# Mutating a three-helix minibinder against a DUF4417 protein

The surface this binder covers is built from short stretches of helix and their neighbouring loops, where tyrosines and a tryptophan lie among acidic and basic side chains. It belongs to a DUF4417 domain-containing protein from Oscillospiraceae. All structures and binding outcomes here come from computation, and none has been measured.

Target sequence: MTEENYNYRTSQSLLRNQFPGKGKLQIPIIPKFQEKPGDFDDLLLIGFDKTHLEDQNHLDRMVHFFLYDYRFERVWKNPASDIEKLSRYRAVLSPDFSMYLEMAPVMQLYNVFRNRWCGAYWASKGIRVIPTVNWGDESSFDFCFDGIEKGSVVAVSTYMASAHDNRQDQKEWFMAGYNEMLRRIEPEKIICYNMPFPEMQGNIIYVDYERSSWKYMSYERSF

Starting binder, 65 residues: SELEIKMRVADRYTEVLGSLKTPEERNELFEVLDEVEDNIGKFESMEEFYEEILKAIDEFAEERQ

Predicted complex (target, then binder):
Amino acid sequence: MTEENYNYRTSQSLLRNQFPGKGKLQIPIIPKFQEKPGDFDDLLLIGFDKTHLEDQNHLDRMVHFFLYDYRFERVWKNPASDIEKLSRYRAVLSPDFSMYLEMAPVMQLYNVFRNRWCGAYWASKGIRVIPTVNWGDESSFDFCFDGIEKGSVVAVSTYMASAHDNRQDQKEWFMAGYNEMLRRIEPEKIICYNMPFPEMQGNIIYVDYERSSWKYMSYERSF
Amino acid sequence: SELEIKMRVADRYTEVLGSLKTPEERNELFEVLDEVEDNIGKFESMEEFYEEILKAIDEFAEERQ
Repeated sequence: MTEENYNYRTSQSLLRNQFPGKGKLQIPIIPKFQEKPGDFDDLLLIGFDKTHLEDQNHLDRMVHFFLYDYRFERVWKNPASDIEKLSRYRAVLSPDFSMYLEMAPVMQLYNVFRNRWCGAYWASKGIRVIPTVNWGDESSFDFCFDGIEKGSVVAVSTYMASAHDNRQDQKEWFMAGYNEMLRRIEPEKIICYNMPFPEMQGNIIYVDYERSSWKYMSYERSF
Repeated sequence: SELEIKMRVADRYTEVLGSLKTPEERNELFEVLDEVEDNIGKFESMEEFYEEILKAIDEFAEERQ
């Protein structure tokens, strides 16, 4: 075994164990978000893919990851590369790596781990972080709410469940996980990207999808 | 496999996006990819979808050389 092999095997890019975790699985804990005055006044989001170092106009938005995973996989693979950019924005939502009903449970668990690890990493760099909560099938409820302190501010999105030709079973799936989130986390506030369903309980902060969209942002910059 | 193509897409996306110098260039890439994503319903599998995304990224990059 060479010194290079030892350095690789002990690296944090491989081990990912530097942050406090919960339980046997040691899912990293994202520190509780500390609200500042105005954080949620007419809140808009900005997609991670649309953030850039030259941005002068949207720094009061919070960064979201309600995107296809390929647009943000680099935050896991190369976590240091986006720190300067992300630090400029009001806050950053933790990255919601995909969780599908058909996905093997261990892959769902891995994606929850990556979500919490990235959030904890950004928090360790002084970035204000809000955990994004997502879920797969009911078996994911054993772990998909871990790494979030009770009473935290959290984020969810109804976009994928409502914006496409979604069937009643998609809404039922969303609501099952949402209601379990309320029971397990008891969140202080819930950022909801896109229109909440009428059945959603809790202290919801609605964020309009269209006003947060890139096309709307581009229109605003022209003035 | 689906996993392999998904990782290749993420790597290629990051590479090509990082090579673009202006907001206008980045917007052009975003519009191309948004169109493929908006048409996700026409693909028979996620593997086919990721193959089309990768193709769009590669074609975008070739046109700019």

In the starting model, all three binder helices touch target Y70. Helix 1 also reaches target D69, E73, R74 and K77, while helix 2 runs past target D49, K50, R71 and W214. Each trial mutates the best design so far, called the incumbent, and is compared with it.

## K6F and E51K

Is the K6F/E51K variant predicted to bind the target more tightly than the starting design? Yes, more tightly, and it becomes the incumbent.

In helix 1, K6 forms a salt bridge with target D69. F6 gives that up and lays its ring against target D69, Y70 and E73, plausibly burying more surface. Binder Y13 and L17 also gain contact with target D49, while binder R26 loses a salt bridge to target E54. Position 51, in helix 3, has no lasting target contact in either form, so F6 is the likelier contributor, though it is not tested alone.

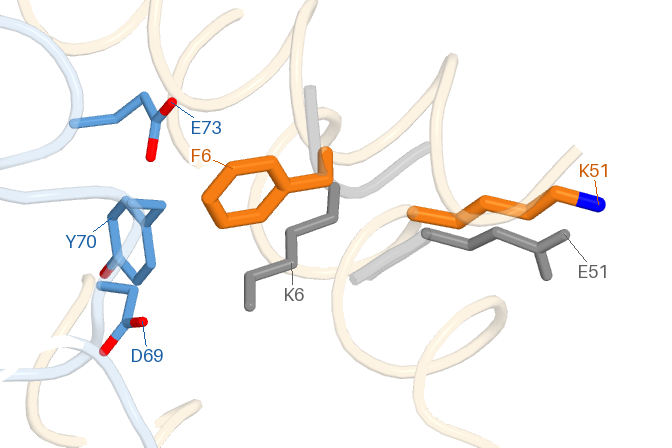
K6F and E51K with target D69, Y70 and E73, showing old side chains in gray, new ones in orange and target residues in blue. These views use one predicted model apiece and draw its polar contacts as dashes; only those that persist from model to model count as bonds in the text.

## E31I and D34V

Is this variant expected to outperform the incumbent at binding? No, it underperforms badly.

Both acids sit in helix 2. E31 pairs with target K215 and rests against W214, while D34 pairs with target R71 and hydrogen-bonds to W214. Hydrophobic replacements can supply neither charge nor hydrogen bonds, which may explain why the variant has no reliable placement on the target.

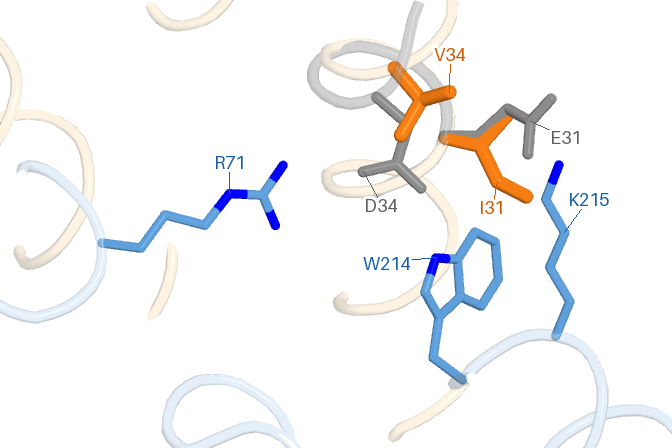
E31I and D34V laid onto the incumbent's pose, with target R71, W214 and K215.

## M7E and D11S

Is the M7E/D11S variant modelled as a worse binder than the incumbent? Yes, worse.

In helix 1, M7 only grazes target E73 and K77, and D11 forms a salt bridge with K77. S11 lets go. E7 takes over the bridge but brings its negative charge close to target E73, a probable cost. Binder Y13 and L17 also lose target D49.

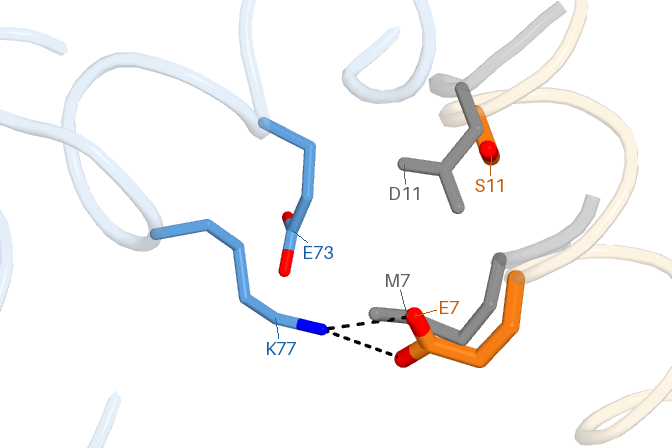
M7E and D11S with target E73 and K77.

## Y13E, L17F, P23S and L33G

Do these mutations give tighter predicted binding than the incumbent has? No, far weaker.

In helix 1, Y13 contacts target D49, Y70 and R71, and L17 leans on D49. In helix 2, P23 brushes target R221, and L33 brushes Y70 and R71. The variant settles into no dependable pose. Plausible causes include trading a well-packed ring for an acid beside target D49 and loosening helix 2 with glycine.

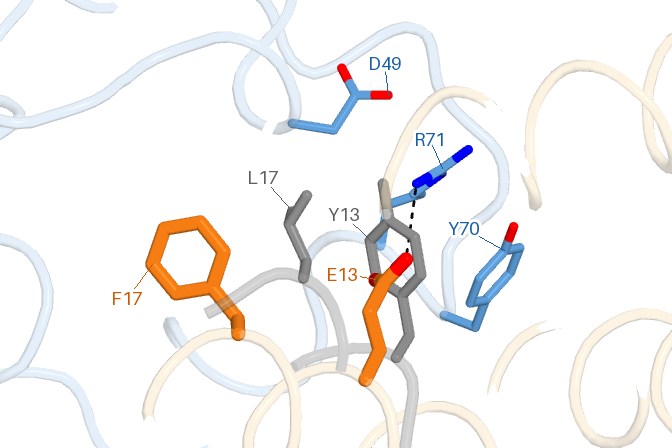
Y13E and L17F with target D49, Y70 and R71.

## A10E and D34M

Does A10E/D34M outperform the incumbent in the predictions? No, it falls far short.

A10, in helix 1, fits against target Y70 and E73, so glutamate would add bulk and negative charge next to an acid. M34 cannot reproduce the salt bridge from D34 to target R71 or its hydrogen bond to W214. Either loss of fit could explain the lack of a credible bound arrangement.

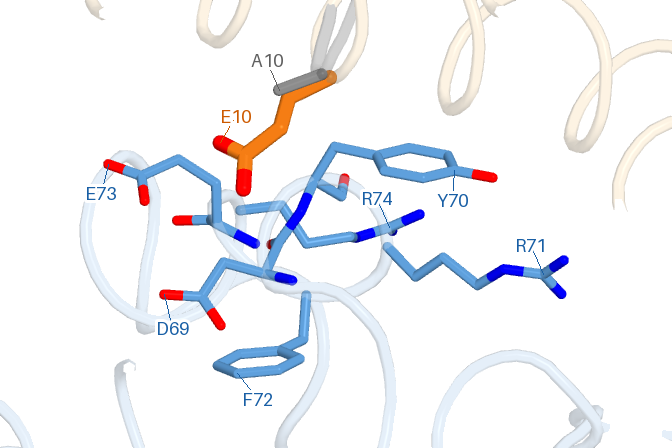
A10E laid onto the incumbent's pose, with target residues D69 through R74.

## F6I, V9A, E24R and F30Y

Is this variant expected to bind worse than the incumbent? Yes, much worse.

I6 keeps none of the ring's contacts with target D69, Y70 and E73, and A9 only skims the Y70 that V9 rests against. In helix 2, position 24 makes no lasting contact either way. F30 lies against target D49, K50 and W214, whereas Y30 keeps K50 and hydrogen-bonds to the D49 backbone. Binder Y50 gains target Y70, but binder Y13 and L17 lose D49. Thinner packing along helix 1 is a likely cause.

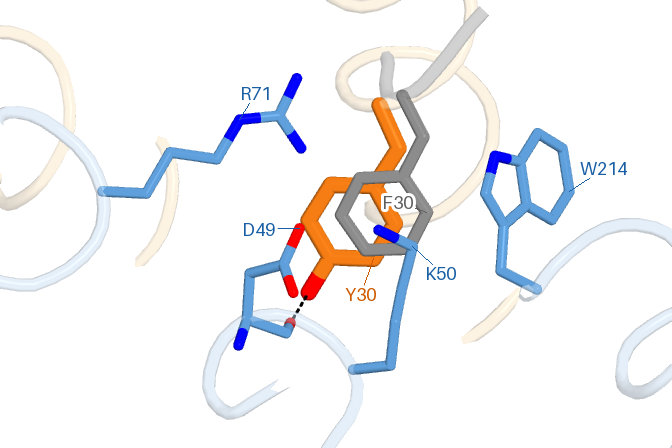
F30Y with target D49, K50, R71 and W214.

## E24A, E37D, F49I and I53R

Is tighter binding predicted for this variant than for the incumbent? No, far weaker binding.

E24 has no regular target partner, but E37 in helix 2 lies against target Y68 and Y70, hydrogen-bonds to Y70 and pairs with R71. Aspartate may be too short to do all that. In helix 3, F49 covers target Y68 and I53 meets Y70, so the mutations also remove a ring and put charge into a hydrophobic contact. No trustworthy pose emerges.

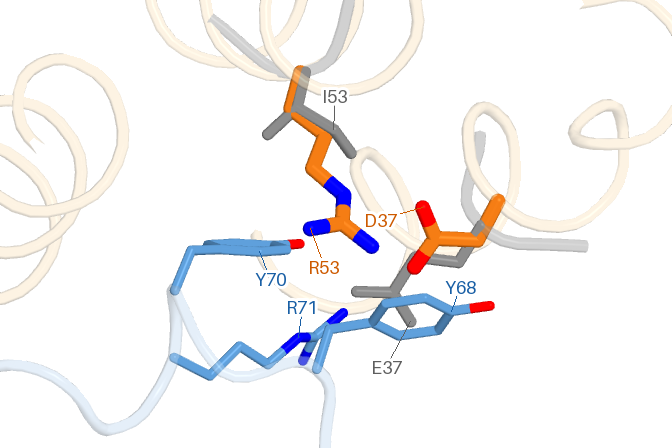
E37D and I53R laid onto the incumbent's pose, with target Y68, Y70 and R71.

## D11N, L17F, L33F and F49M

Should this variant outperform the incumbent at binding, according to the model? No, it underperforms by a wide margin.

N11 lacks the charge that pairs D11 with target K77, and M49 lacks the ring that meets target Y68. Phenylalanines add bulk where L17 touches target D49 and L33 grazes Y70 and R71. The variant cannot be placed with confidence, and the four effects cannot be separated.

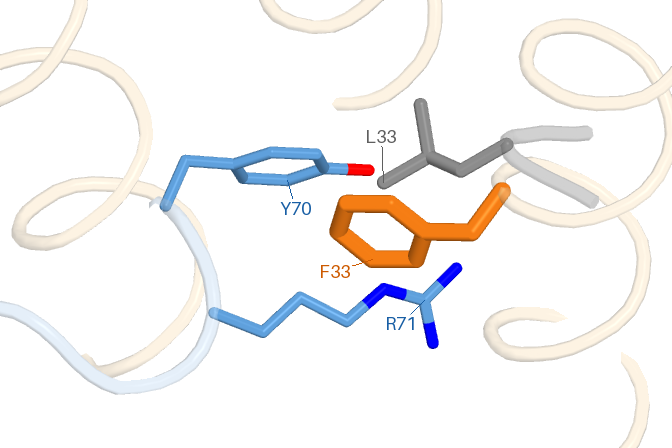
L33F with target Y70 and R71.

## V9F and Y13K

Is V9F/Y13K computed to bind worse than the incumbent? Yes, far worse.

V9 and Y13 both rest against target Y70, with Y13 also reaching D49 and R71. The variant adopts a different pose, in which F9 meets target P20 and K13 hydrogen-bonds to the backbone of target N17 and Q18. Crowding Y70 while removing a neighbouring ring may spoil the original fit.

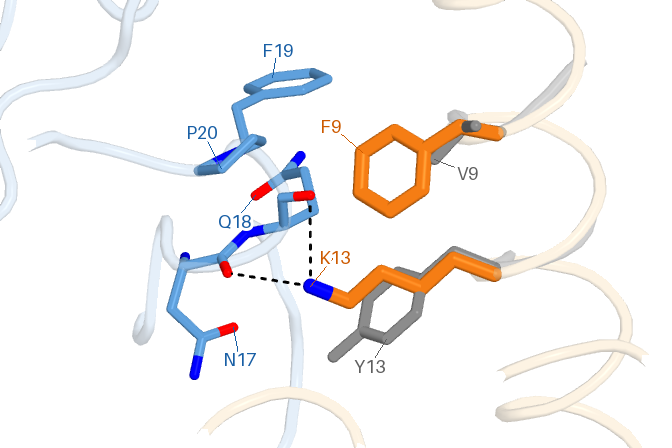
Y13K and V9F with target N17, Q18, F19 and P20, with the incumbent laid onto the variant's pose.

## L17A and R26H

Does the model have L17A/R26H binding more tightly than the incumbent? No, less tightly.

L17 reaches target D49, and R26 in helix 2 lies against target H52 and hydrogen-bonds to it. Both replacements are shorter and lose these contacts, suggesting that reach matters. Binder L33 gains contact with target R71, but binder Y13 loses D49, and binder N27 loses a hydrogen bond to target S218.

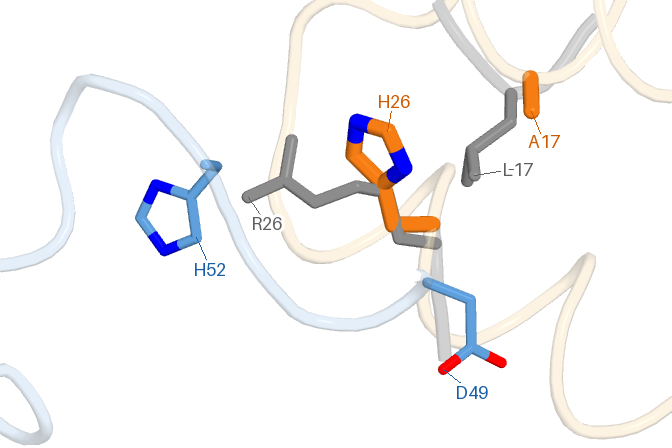
R26H and L17A with target D49 and H52.

## A10I, L17E, F30M and E31K

Is this variant predicted to outperform the incumbent at binding? No, it does much worse.

I10 still touches target Y70 and E73, but binder F6 loses all three of its partners, perhaps displaced by the larger neighbour. E17 exchanges target D49 for a salt bridge to R74. M30 keeps target D49 and K50 but drops W214, and K31 loses both W214 and K215. Binder P23 gains target H52, while binder D34 ends up near the like-charged D49.

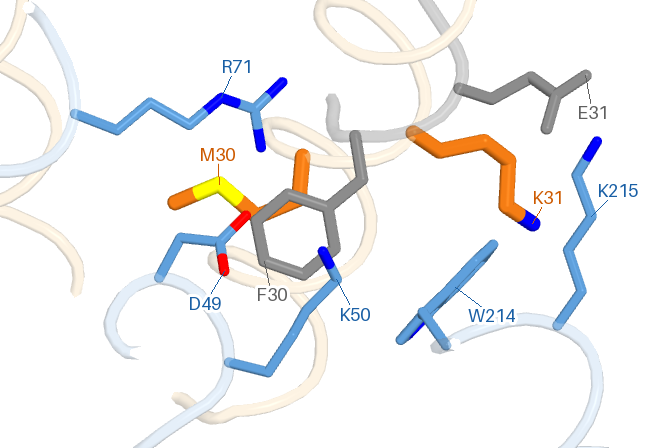
F30M and E31K with target D49, K50, R71, W214 and K215.

## F6Y, D11H, P23Q and R26L

Is predicted binding worse for this variant than for the incumbent? Yes, worse.

Y6 preserves the ring's contacts and adds a hydrogen bond to target E73. However, H11 loses the salt bridge to target K77, and L26 loses target H52. Position 23 merely shifts its light touch from target R221 to H52. The lost polar contacts appear to outweigh the new one.

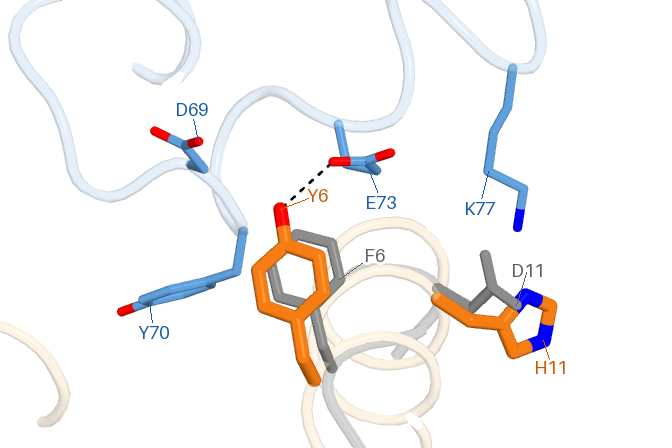
F6Y and D11H with target D69, Y70, E73 and K77.

## F6Y, F30Y, E31I and L33H

Is this variant expected to hold the target more tightly than the incumbent does? No, much less tightly.

No convincing pose is found. Y6 and Y30 each contact the target in earlier variants, so suspicion leans toward the other mutations. I31 removes the charge that pairs with target K215, and H33 puts a polar ring where leucine skims target Y70 and R71.

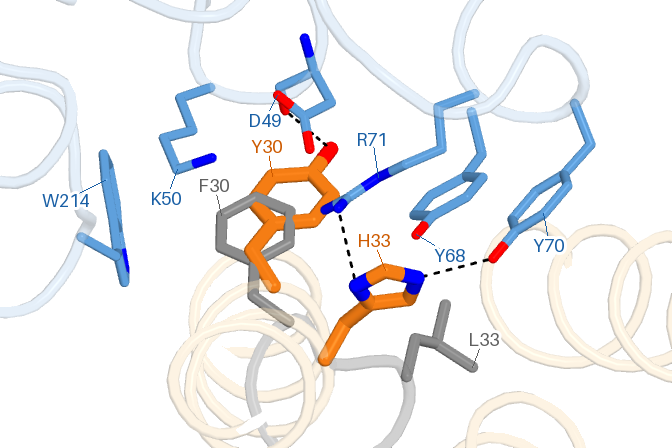
F30Y and L33H with target D49, K50, Y68, Y70, R71 and W214.

## F6H, Y13Q, L17R and E37W

Does this combination outperform the incumbent in modelled binding? No, it underperforms severely.

Three residues that touch target Y70 change together. F6 and Y13 become smaller and more polar, and E37 becomes a bulky ring unable to form a salt bridge with target R71. Arginine also replaces the leucine beside target D49. Disturbing so much around Y70 probably explains why the binder's position is left uncertain.

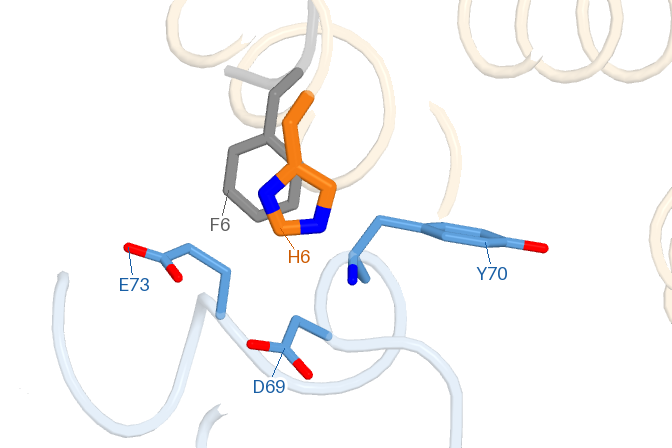
F6H laid onto the incumbent's pose, with target D69, Y70 and E73.

## V9A, L17Y, G18E and F30N

Is this variant predicted to be worse at binding than the incumbent? No, it is better, and it becomes the new incumbent.

Y17 keeps leucine's contact with target D49 and adds a hydrogen bond to its backbone. E18, also in helix 1, forms a salt bridge with target R74 where glycine had no partner. N30 gives up the contacts of F30 with target K50 and W214, but nestles against D49 and R71, hydrogen-bonding to the D49 backbone and, through its own backbone, to R71. Binder P23 also gains target H52.

These gains seem to outweigh the lighter touch of A9 on target Y70, the loss of D49 by binder Y13 and the lost hydrogen bond from binder R26 to H52. No single mutation can take the credit, and Y30 makes a bond to the D49 backbone in an earlier, losing variant.

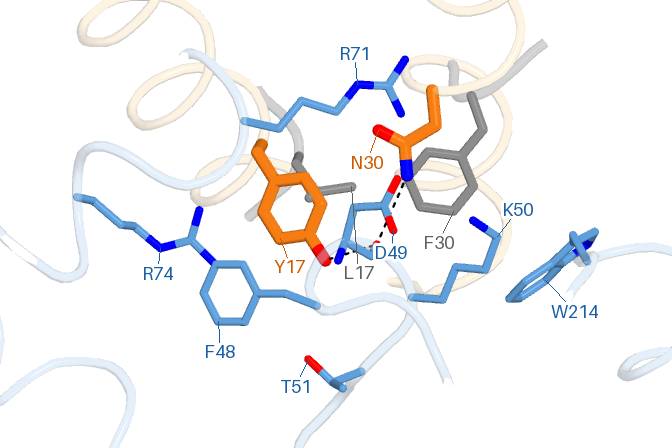
F30N and L17Y with target F48, D49, K50, T51, R71, R74 and W214.

## N27D and E44P

Does N27D/E44P bind more tightly than the incumbent in the model? No, less tightly.

Position 27 in helix 2 rests against target W214 before and after, and loop position 44 has no persistent target contact in either form. The contacts do not explain this result.

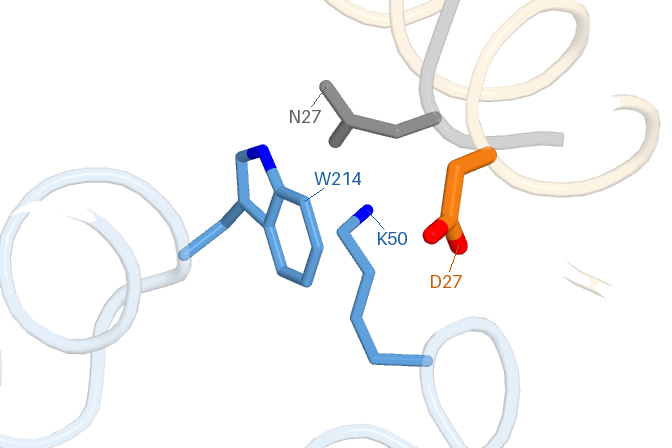
N27D with target K50 and W214.

## D11V, Y17V, D34N and F49Y

Is this variant computed to outperform the incumbent at binding? No, it falls well behind.

The mutations remove the charges that pair with target K77 and R71, along with the tyrosine that bonds to target D49, and add a hydroxyl to the ring beside target Y68. The binder moves, plausibly for want of those anchors. V11 now meets target L14, V17 has no stable partner, N34 grazes target E102, A104 and P105, and Y49 grazes target V106.

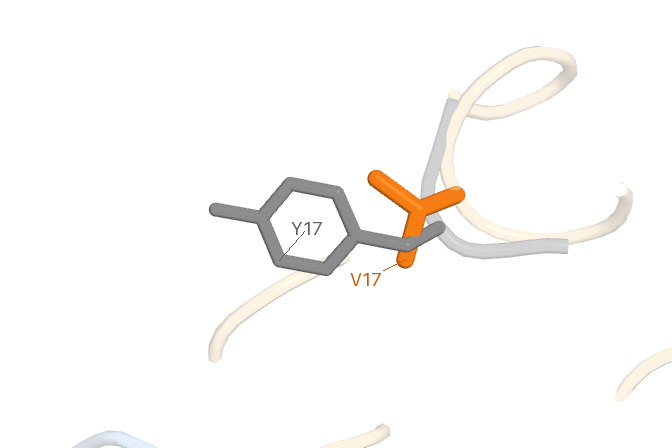
Y17V with the incumbent laid onto the variant's pose, and no target residue near enough to draw.

## The best design

The best design carries K6F and E51K together with V9A, L17Y, G18E and F30N. It is predicted to bind far better than the start, and its interface is modelled with confidence.

Final binder: SELEIFMRAADRYTEVYESLKTPEERNELNEVLDEVEDNIGKFESMEEFYKEILKAIDEFAEERQ

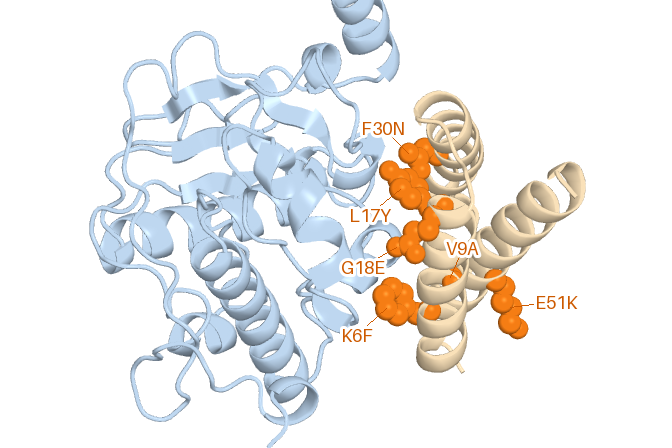
The whole final complex, with the target in pale blue, the binder in pale orange and side chains that differ from the start as orange spheres.

## What this target wants from a binder

The predictions favor close packing around target Y70, supplied by binder F6, A10, Y13, L33, E37 and I53, with binder I40 and F49 covering target Y68. That suggests rings at positions 6, 13 and 49, a small side chain at 10 and hydrophobic ones at 33, 40 and 53.

Around this centre, they favor acids facing the target's basic residues: binder D11 to K77, E18 to R74, and D34 and E37 to R71. At target D49, they favor packing combined with hydrogen bonds to its backbone, as binder Y17 and N30 provide together.

The predictions count against acids close to target E73, bulk at binder position 10, and the removal of the rings at 6 and 13 or the acids at 11, 31, 34 and 37. Because every trial combines mutations, each of these preferences is an inference from groups of changes.